Designing a minibinder against a DUF2271 domain-containing protein

How does a small protein grip a surface where tryptophan and leucine lie among acidic and basic side chains? Covering nonpolar groups is favorable, but pulling neighboring charges out of water is costly. That is the problem posed by this site on a DUF2271 domain-containing protein from Gammaproteobacteria.

Target: MSGASQADELKVTLPRMSVAEYHAPYVAVWLADGKNKRVKDIAVWYDMEMENAKGEKWLKDLRLWWRRSGRSADMPLDGVSGATRRPGEHSIDLGNTFADIPAGEYTLNVEAARELGGREVVSVPVTLPVTSAQHQSADGESEIEKIELTLER

Starting binder, built around two helices: NRFKQNMEGLSPEQRARKKEIITLLEYVMRYLSLQDATDDEDKIAYYDQRITAYRRRIRYLEQ

Every structure and outcome here is a computed prediction, with no experimental confirmation. Each round edits the binder that is the running best, and edits carry forward only when the variant ranks better.

Problem 1. What does Arg2Lys/Met29Val do, in the binder's opening loop and first helix?

Solution. It ranks worse. Binder Arg2 only grazes the target, whereas Met29 rests against target Lys57 and Trp58. Valine is shorter and less suited to helices, which may matter, but the variant cannot be placed reliably and neither edit is tested alone.

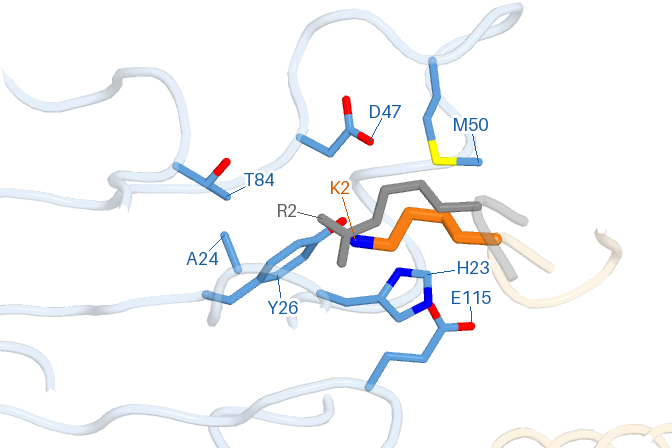
Arg2Lys, old side chain gray and new orange, with target residues including His23, Asp47 and Glu115 in blue. The close-ups each come from a single predicted structure, whose polar contacts are dashed; the text goes by what most predictions agree on, which may be fewer bonds.

Problem 2. How does Asp36Val/Glu62Thr fare, with an edit in each helix?

Solution. By the model, it is less likely to bind. Binder Asp36 forms salt bridges with target Lys60 and Arg71 and a hydrogen bond with Trp66, which valine's side chain cannot do. Binder Glu62 bonds to the backbone of target Glu21. The new arrangement is uncertain, and either edit could be responsible.

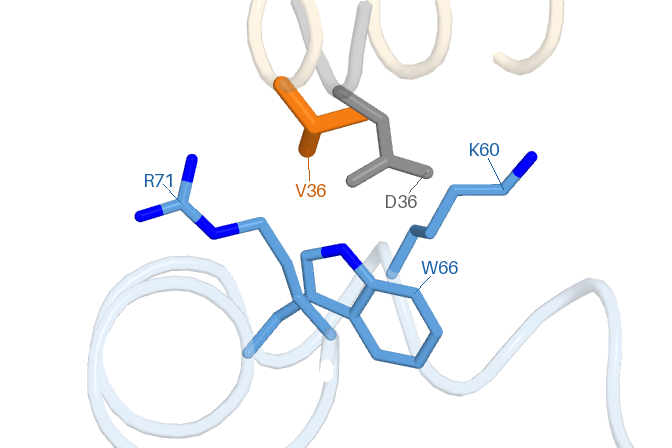
Asp36Val with target Lys60, Trp66 and Arg71.

Problem 3. What about Arg55Lys/Glu62Gln, both in the second helix?

Solution. This ranks far better and becomes the running best. Binder Lys55 keeps the salt bridge to target Asp61. Binder Gln62 removes a negative charge beside target Glu21, still hydrogen bonds to its backbone, and adds bonds to Ala20. Relief of repulsion plausibly helps, though this round cannot divide the credit.

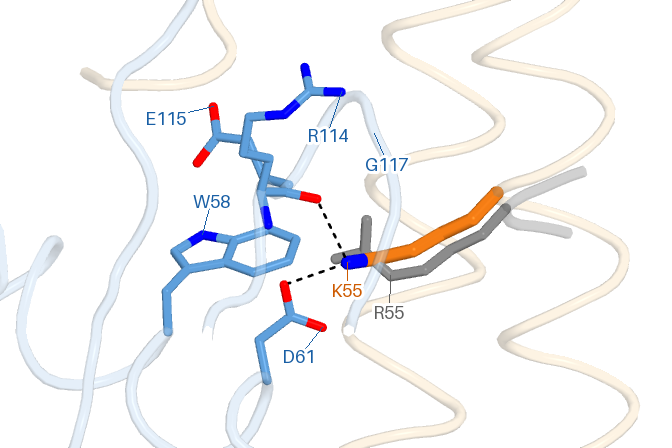
Arg55Lys with target Asp61, Arg114 and Glu115.

Problem 4. Where does Ile21Met, in the first helix, land?

Solution. It ranks about the same. Both side chains merely brush target Leu116, suggesting a peripheral position.

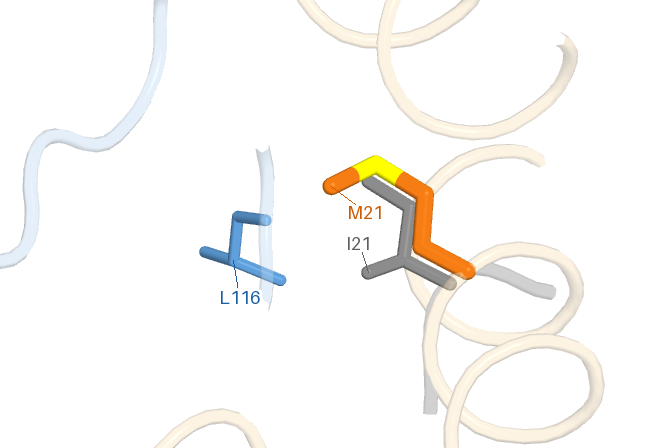
Ile21Met with target Leu116.

Problem 5. What follows from Phe3Tyr/Ser33Asp, in the opening loop and first helix?

Solution. The ranking hardly moves. Binder Tyr3 settles against target Glu21, His23 and Leu116, and binder Asp33 pairs with target Lys60. However, binder Arg2 loses its salt bridge to target Asp47, so gains and losses may cancel.

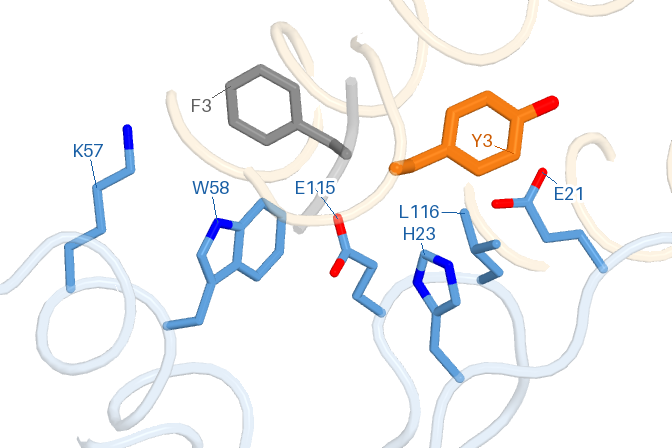
Phe3Tyr with target Glu21, His23 and Leu116.

Problem 6. How does the first helix respond to Met29Asp/Leu32Asp?

Solution. The variant is far less likely to bind, by the model. Both original side chains cover target Trp58, and binder Leu32 also meets target Lys60, Asp61 and Arg63. No dependable arrangement emerges afterward. Burying carboxylates against an aromatic ring and beside another acid is probably costly.

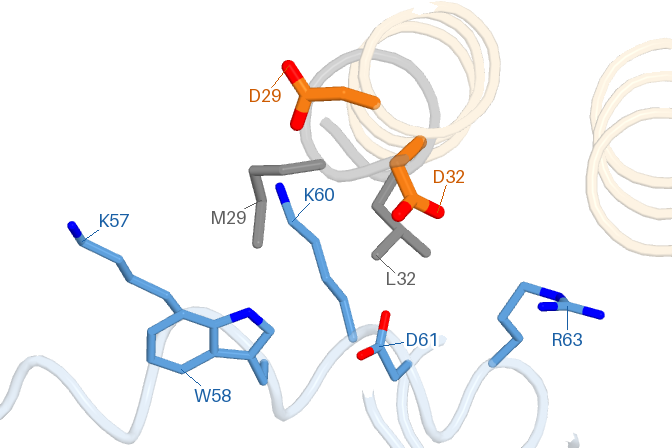
Met29Asp/Leu32Asp with target Lys57, Trp58 and Asp61.

Problem 7. What happens with Asp39Met, between the helices?

Solution. It ranks level with the running best. Salt bridges to target Arg67 and Arg71 give way to a glancing contact with Arg71. The contacts leave this tolerance unexplained, although salt bridges exposed to water often contribute little.

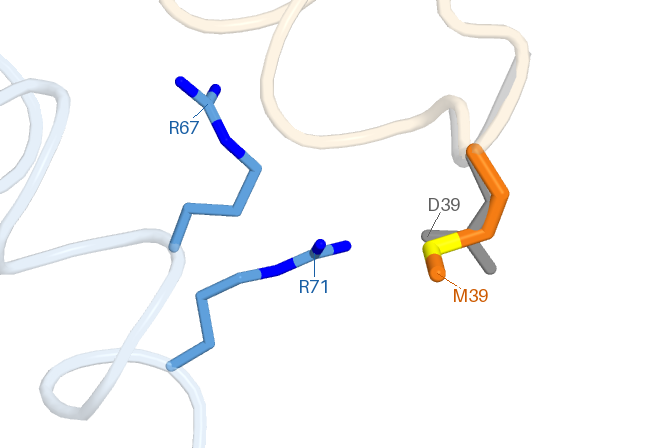
Asp39Met with target Arg67 and Arg71.

Problem 8. And Lys4Asn, in the opening loop?

Solution. By the model, this is more likely to bind, and it carries forward. Binder Lys4 has no stable partner, whereas Asn4 makes a backbone hydrogen bond with target Glu21. Binder Asn1 and Arg2 gain contacts with target Glu115, although salt bridges to target Asp47 and Glu21 disappear. The loop may be settling into a better fit.

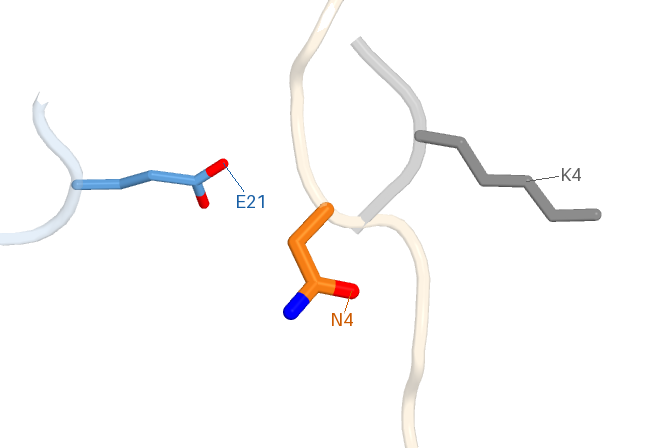
Lys4Asn with target Glu21.

Problem 9. What does Lys55Arg/Arg59Gln do in the second helix?

Solution. It ranks worse. Binder Arg55 still pairs with target Asp61, but binder Gln59 lacks arginine's hydrogen bond to the backbone of target Gly117 and its contact with Gly118. Shorter reach may matter, though either edit could carry the cost.

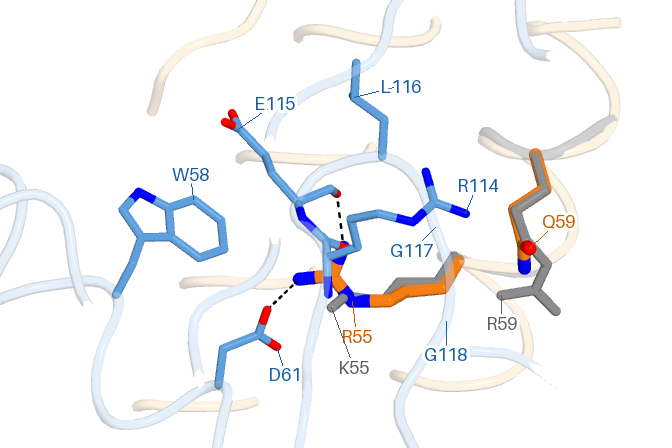
Lys55Arg/Arg59Gln with target Asp61, Gly117 and Gly118.

Problem 10. How does Leu25Gly, in the first helix, compare?

Solution. It ranks far worse. Binder Leu25 lies against target Glu115 and Leu116, while glycine only skims target Trp58. Removing the side chain probably leaves a gap, and glycine's flexibility may also loosen the helix.

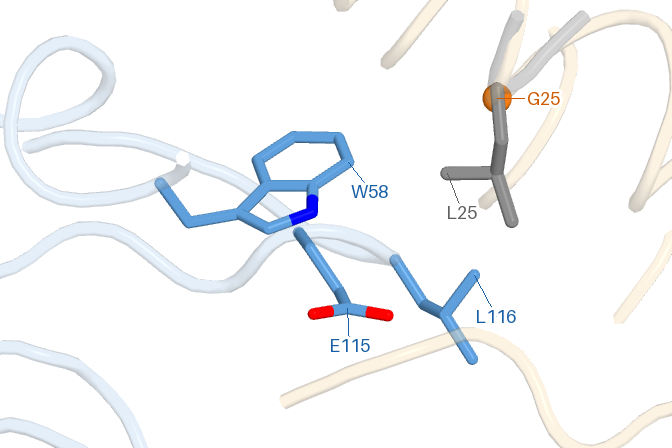
Leu25Gly with target Trp58, Glu115 and Leu116.

Problem 11. What comes of Leu32Phe, farther along that helix?

Solution. Binding is less likely, by the model. Phenylalanine keeps contact with target Trp58, Lys60 and Asp61 but loses Arg63, and binder Ile44 parts from target Arg67. Shape seems to matter here as well as nonpolar character.

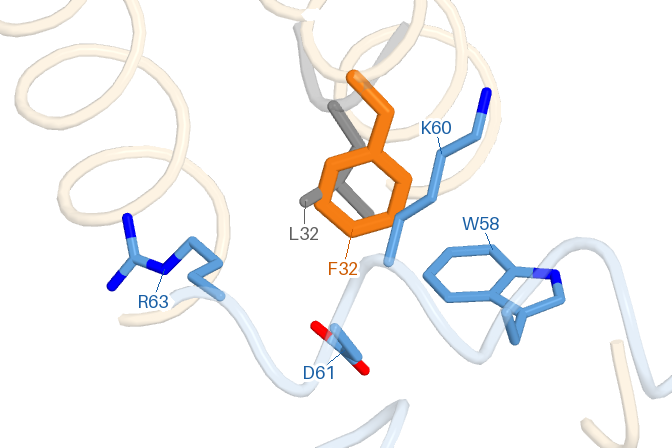
Leu32Phe with target Trp58, Lys60, Asp61 and Arg63.

Problem 12. Where does Asn1Met/Arg59Met rank, with edits at the amino terminus and in the second helix?

Solution. It ranks better and becomes the running best. Binder Met1 touches target Trp58 and Glu115 more lightly than asparagine does. Binder Met59 gives up a hydrogen bond but stays against target Gly117 and Gly118, whose exposed backbone may suit a flexible nonpolar chain. Binder Phe3 and Lys55 gain hydrogen bonds with target Glu115. Neither edit can be credited separately.

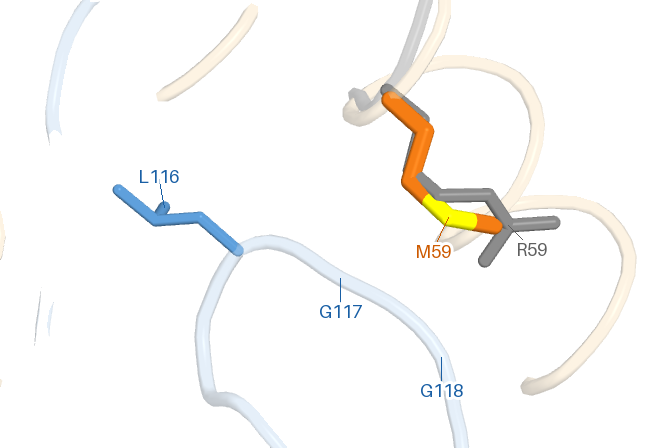
Arg59Met with target Leu116, Gly117 and Gly118.

Problem 13. What does Phe3Tyr do alone in the opening loop?

Solution. The ranking is essentially unchanged. Either ring sits against target Glu21 and Leu116, and the backbone hydrogen bond with target Glu115 persists. The hydroxyl appears to add little.

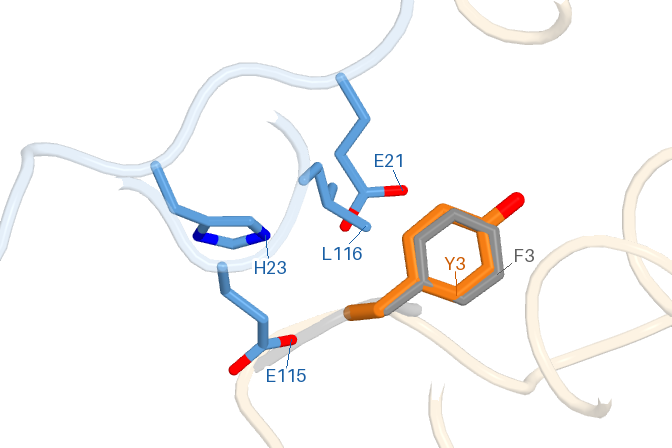
Phe3Tyr with target Glu21, Glu115 and Leu116.

Problem 14. What about Leu25Lys/Leu32Ala in the first helix?

Solution. The model finds it far less likely to bind. Between them, the leucines cover a patch including target Trp58 and Leu116. Adding a charge at one and shrinking the other probably disrupts that cover, but the new placement is too uncertain to read.

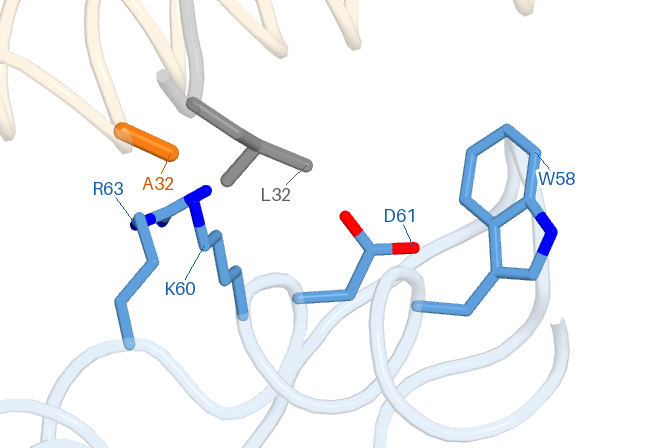
Leu32Ala with target Trp58, Lys60, Asp61 and Arg63.

Problem 15. How does Lys55Arg fare by itself in the second helix?

Solution. It ranks worse. Both side chains pair with target Asp61 and hydrogen bond to the backbone of Arg114 and Glu115, and arginine even adds packing against Glu115. This isolates a preference for lysine that the contacts do not explain.

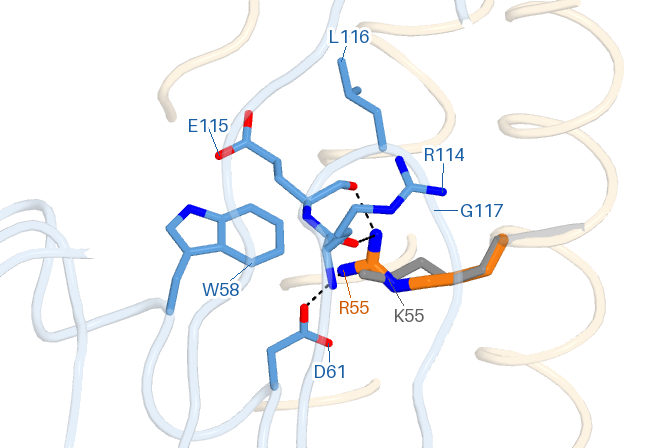
Lys55Arg with target Asp61, Arg114 and Glu115.

Problem 16. How does the opening loop take Arg2Lys/Phe3Ala?

Solution. The pair ranks worse. Binder Lys2 forms a salt bridge with target Asp47 but lacks arginine's contacts with target Tyr26 and Ala24. Binder Ala3 still touches target Leu116 but no longer Glu21. Reduced coverage at either position could account for the drop.

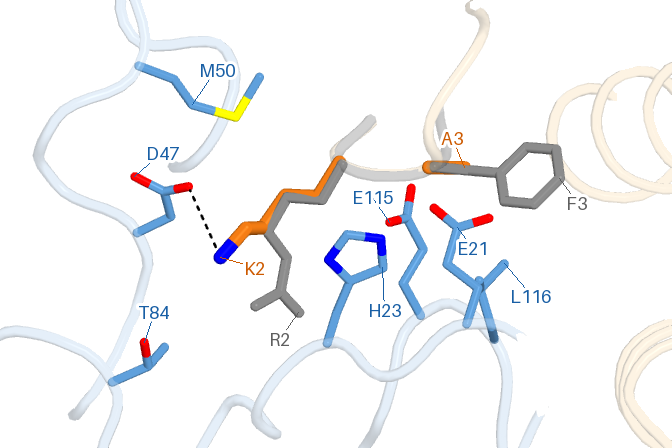
Arg2Lys/Phe3Ala with target Glu21, His23, Asp47 and Leu116.

Problem 17. What results from Leu32Asn/Lys55Arg, with an edit in each helix?

Solution. It is less likely to bind, by the model. Binder Asn32 trades leucine's broad packing for a hydrogen bond to target Asp61, and binder Val28 leaves target Trp58. Lost packing probably hurts, but binder Arg55, which still pairs with target Asp61, is already unfavorable alone.

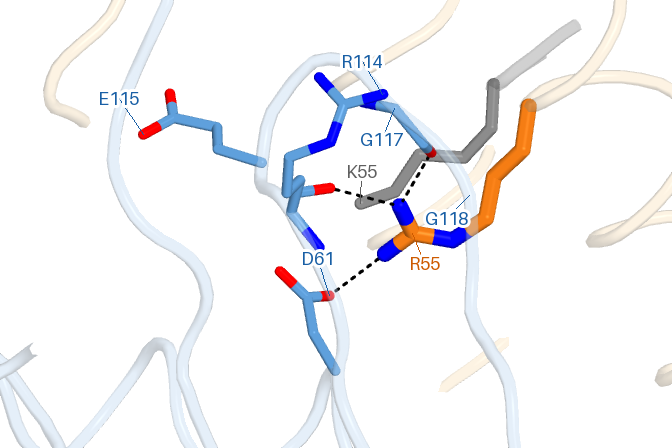
Lys55Arg with target Asp61, Arg114 and Gly117.

The overall best comes from round 12. It carries Asn1Met/Lys4Asn/Arg55Lys/Arg59Met/Glu62Gln and ranks far better than the start, with a confidently predicted interface.

Final binder: MRFNQNMEGLSPEQRARKKEIITLLEYVMRYLSLQDATDDEDKIAYYDQRITAYKRRIMYLQQ

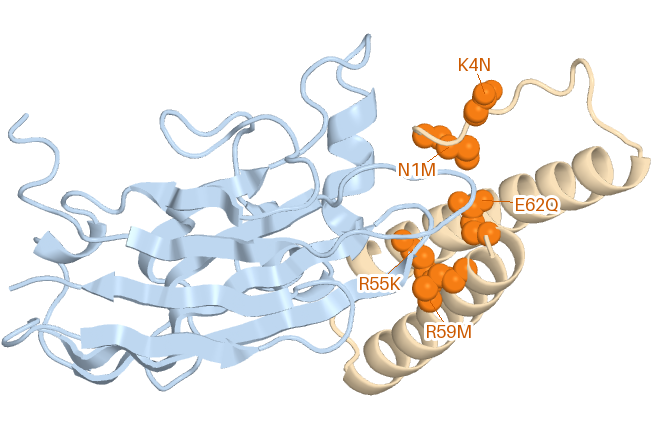
The final complex, with the target pale blue, the binder pale orange and side chains that differ from the start as orange spheres.

What, then, does this target want? The predictions favor a nonpolar face on the binder's first helix, where Leu25, Val28, Met29 and Leu32 cover the region around target Trp58 and Leu116. On the second helix they favor Lys55 opposite target Asp61 and, with evidence only from paired edits, Met59 over the target's glycines and neutral Gln62 beside target Glu21.

In the binder's opening loop, they favor Asn4 and, tested jointly, Arg2 with an aromatic ring at position 3. Binder Asp36, facing target Lys60 and Trp66, seems worth keeping, while binder positions 21 and 39 tolerate methionine. The changes to avoid in the binder, by these predictions, are glycine at 25, phenylalanine at 32, arginine at 55, and combinations that put charged, polar or smaller side chains into the nonpolar face.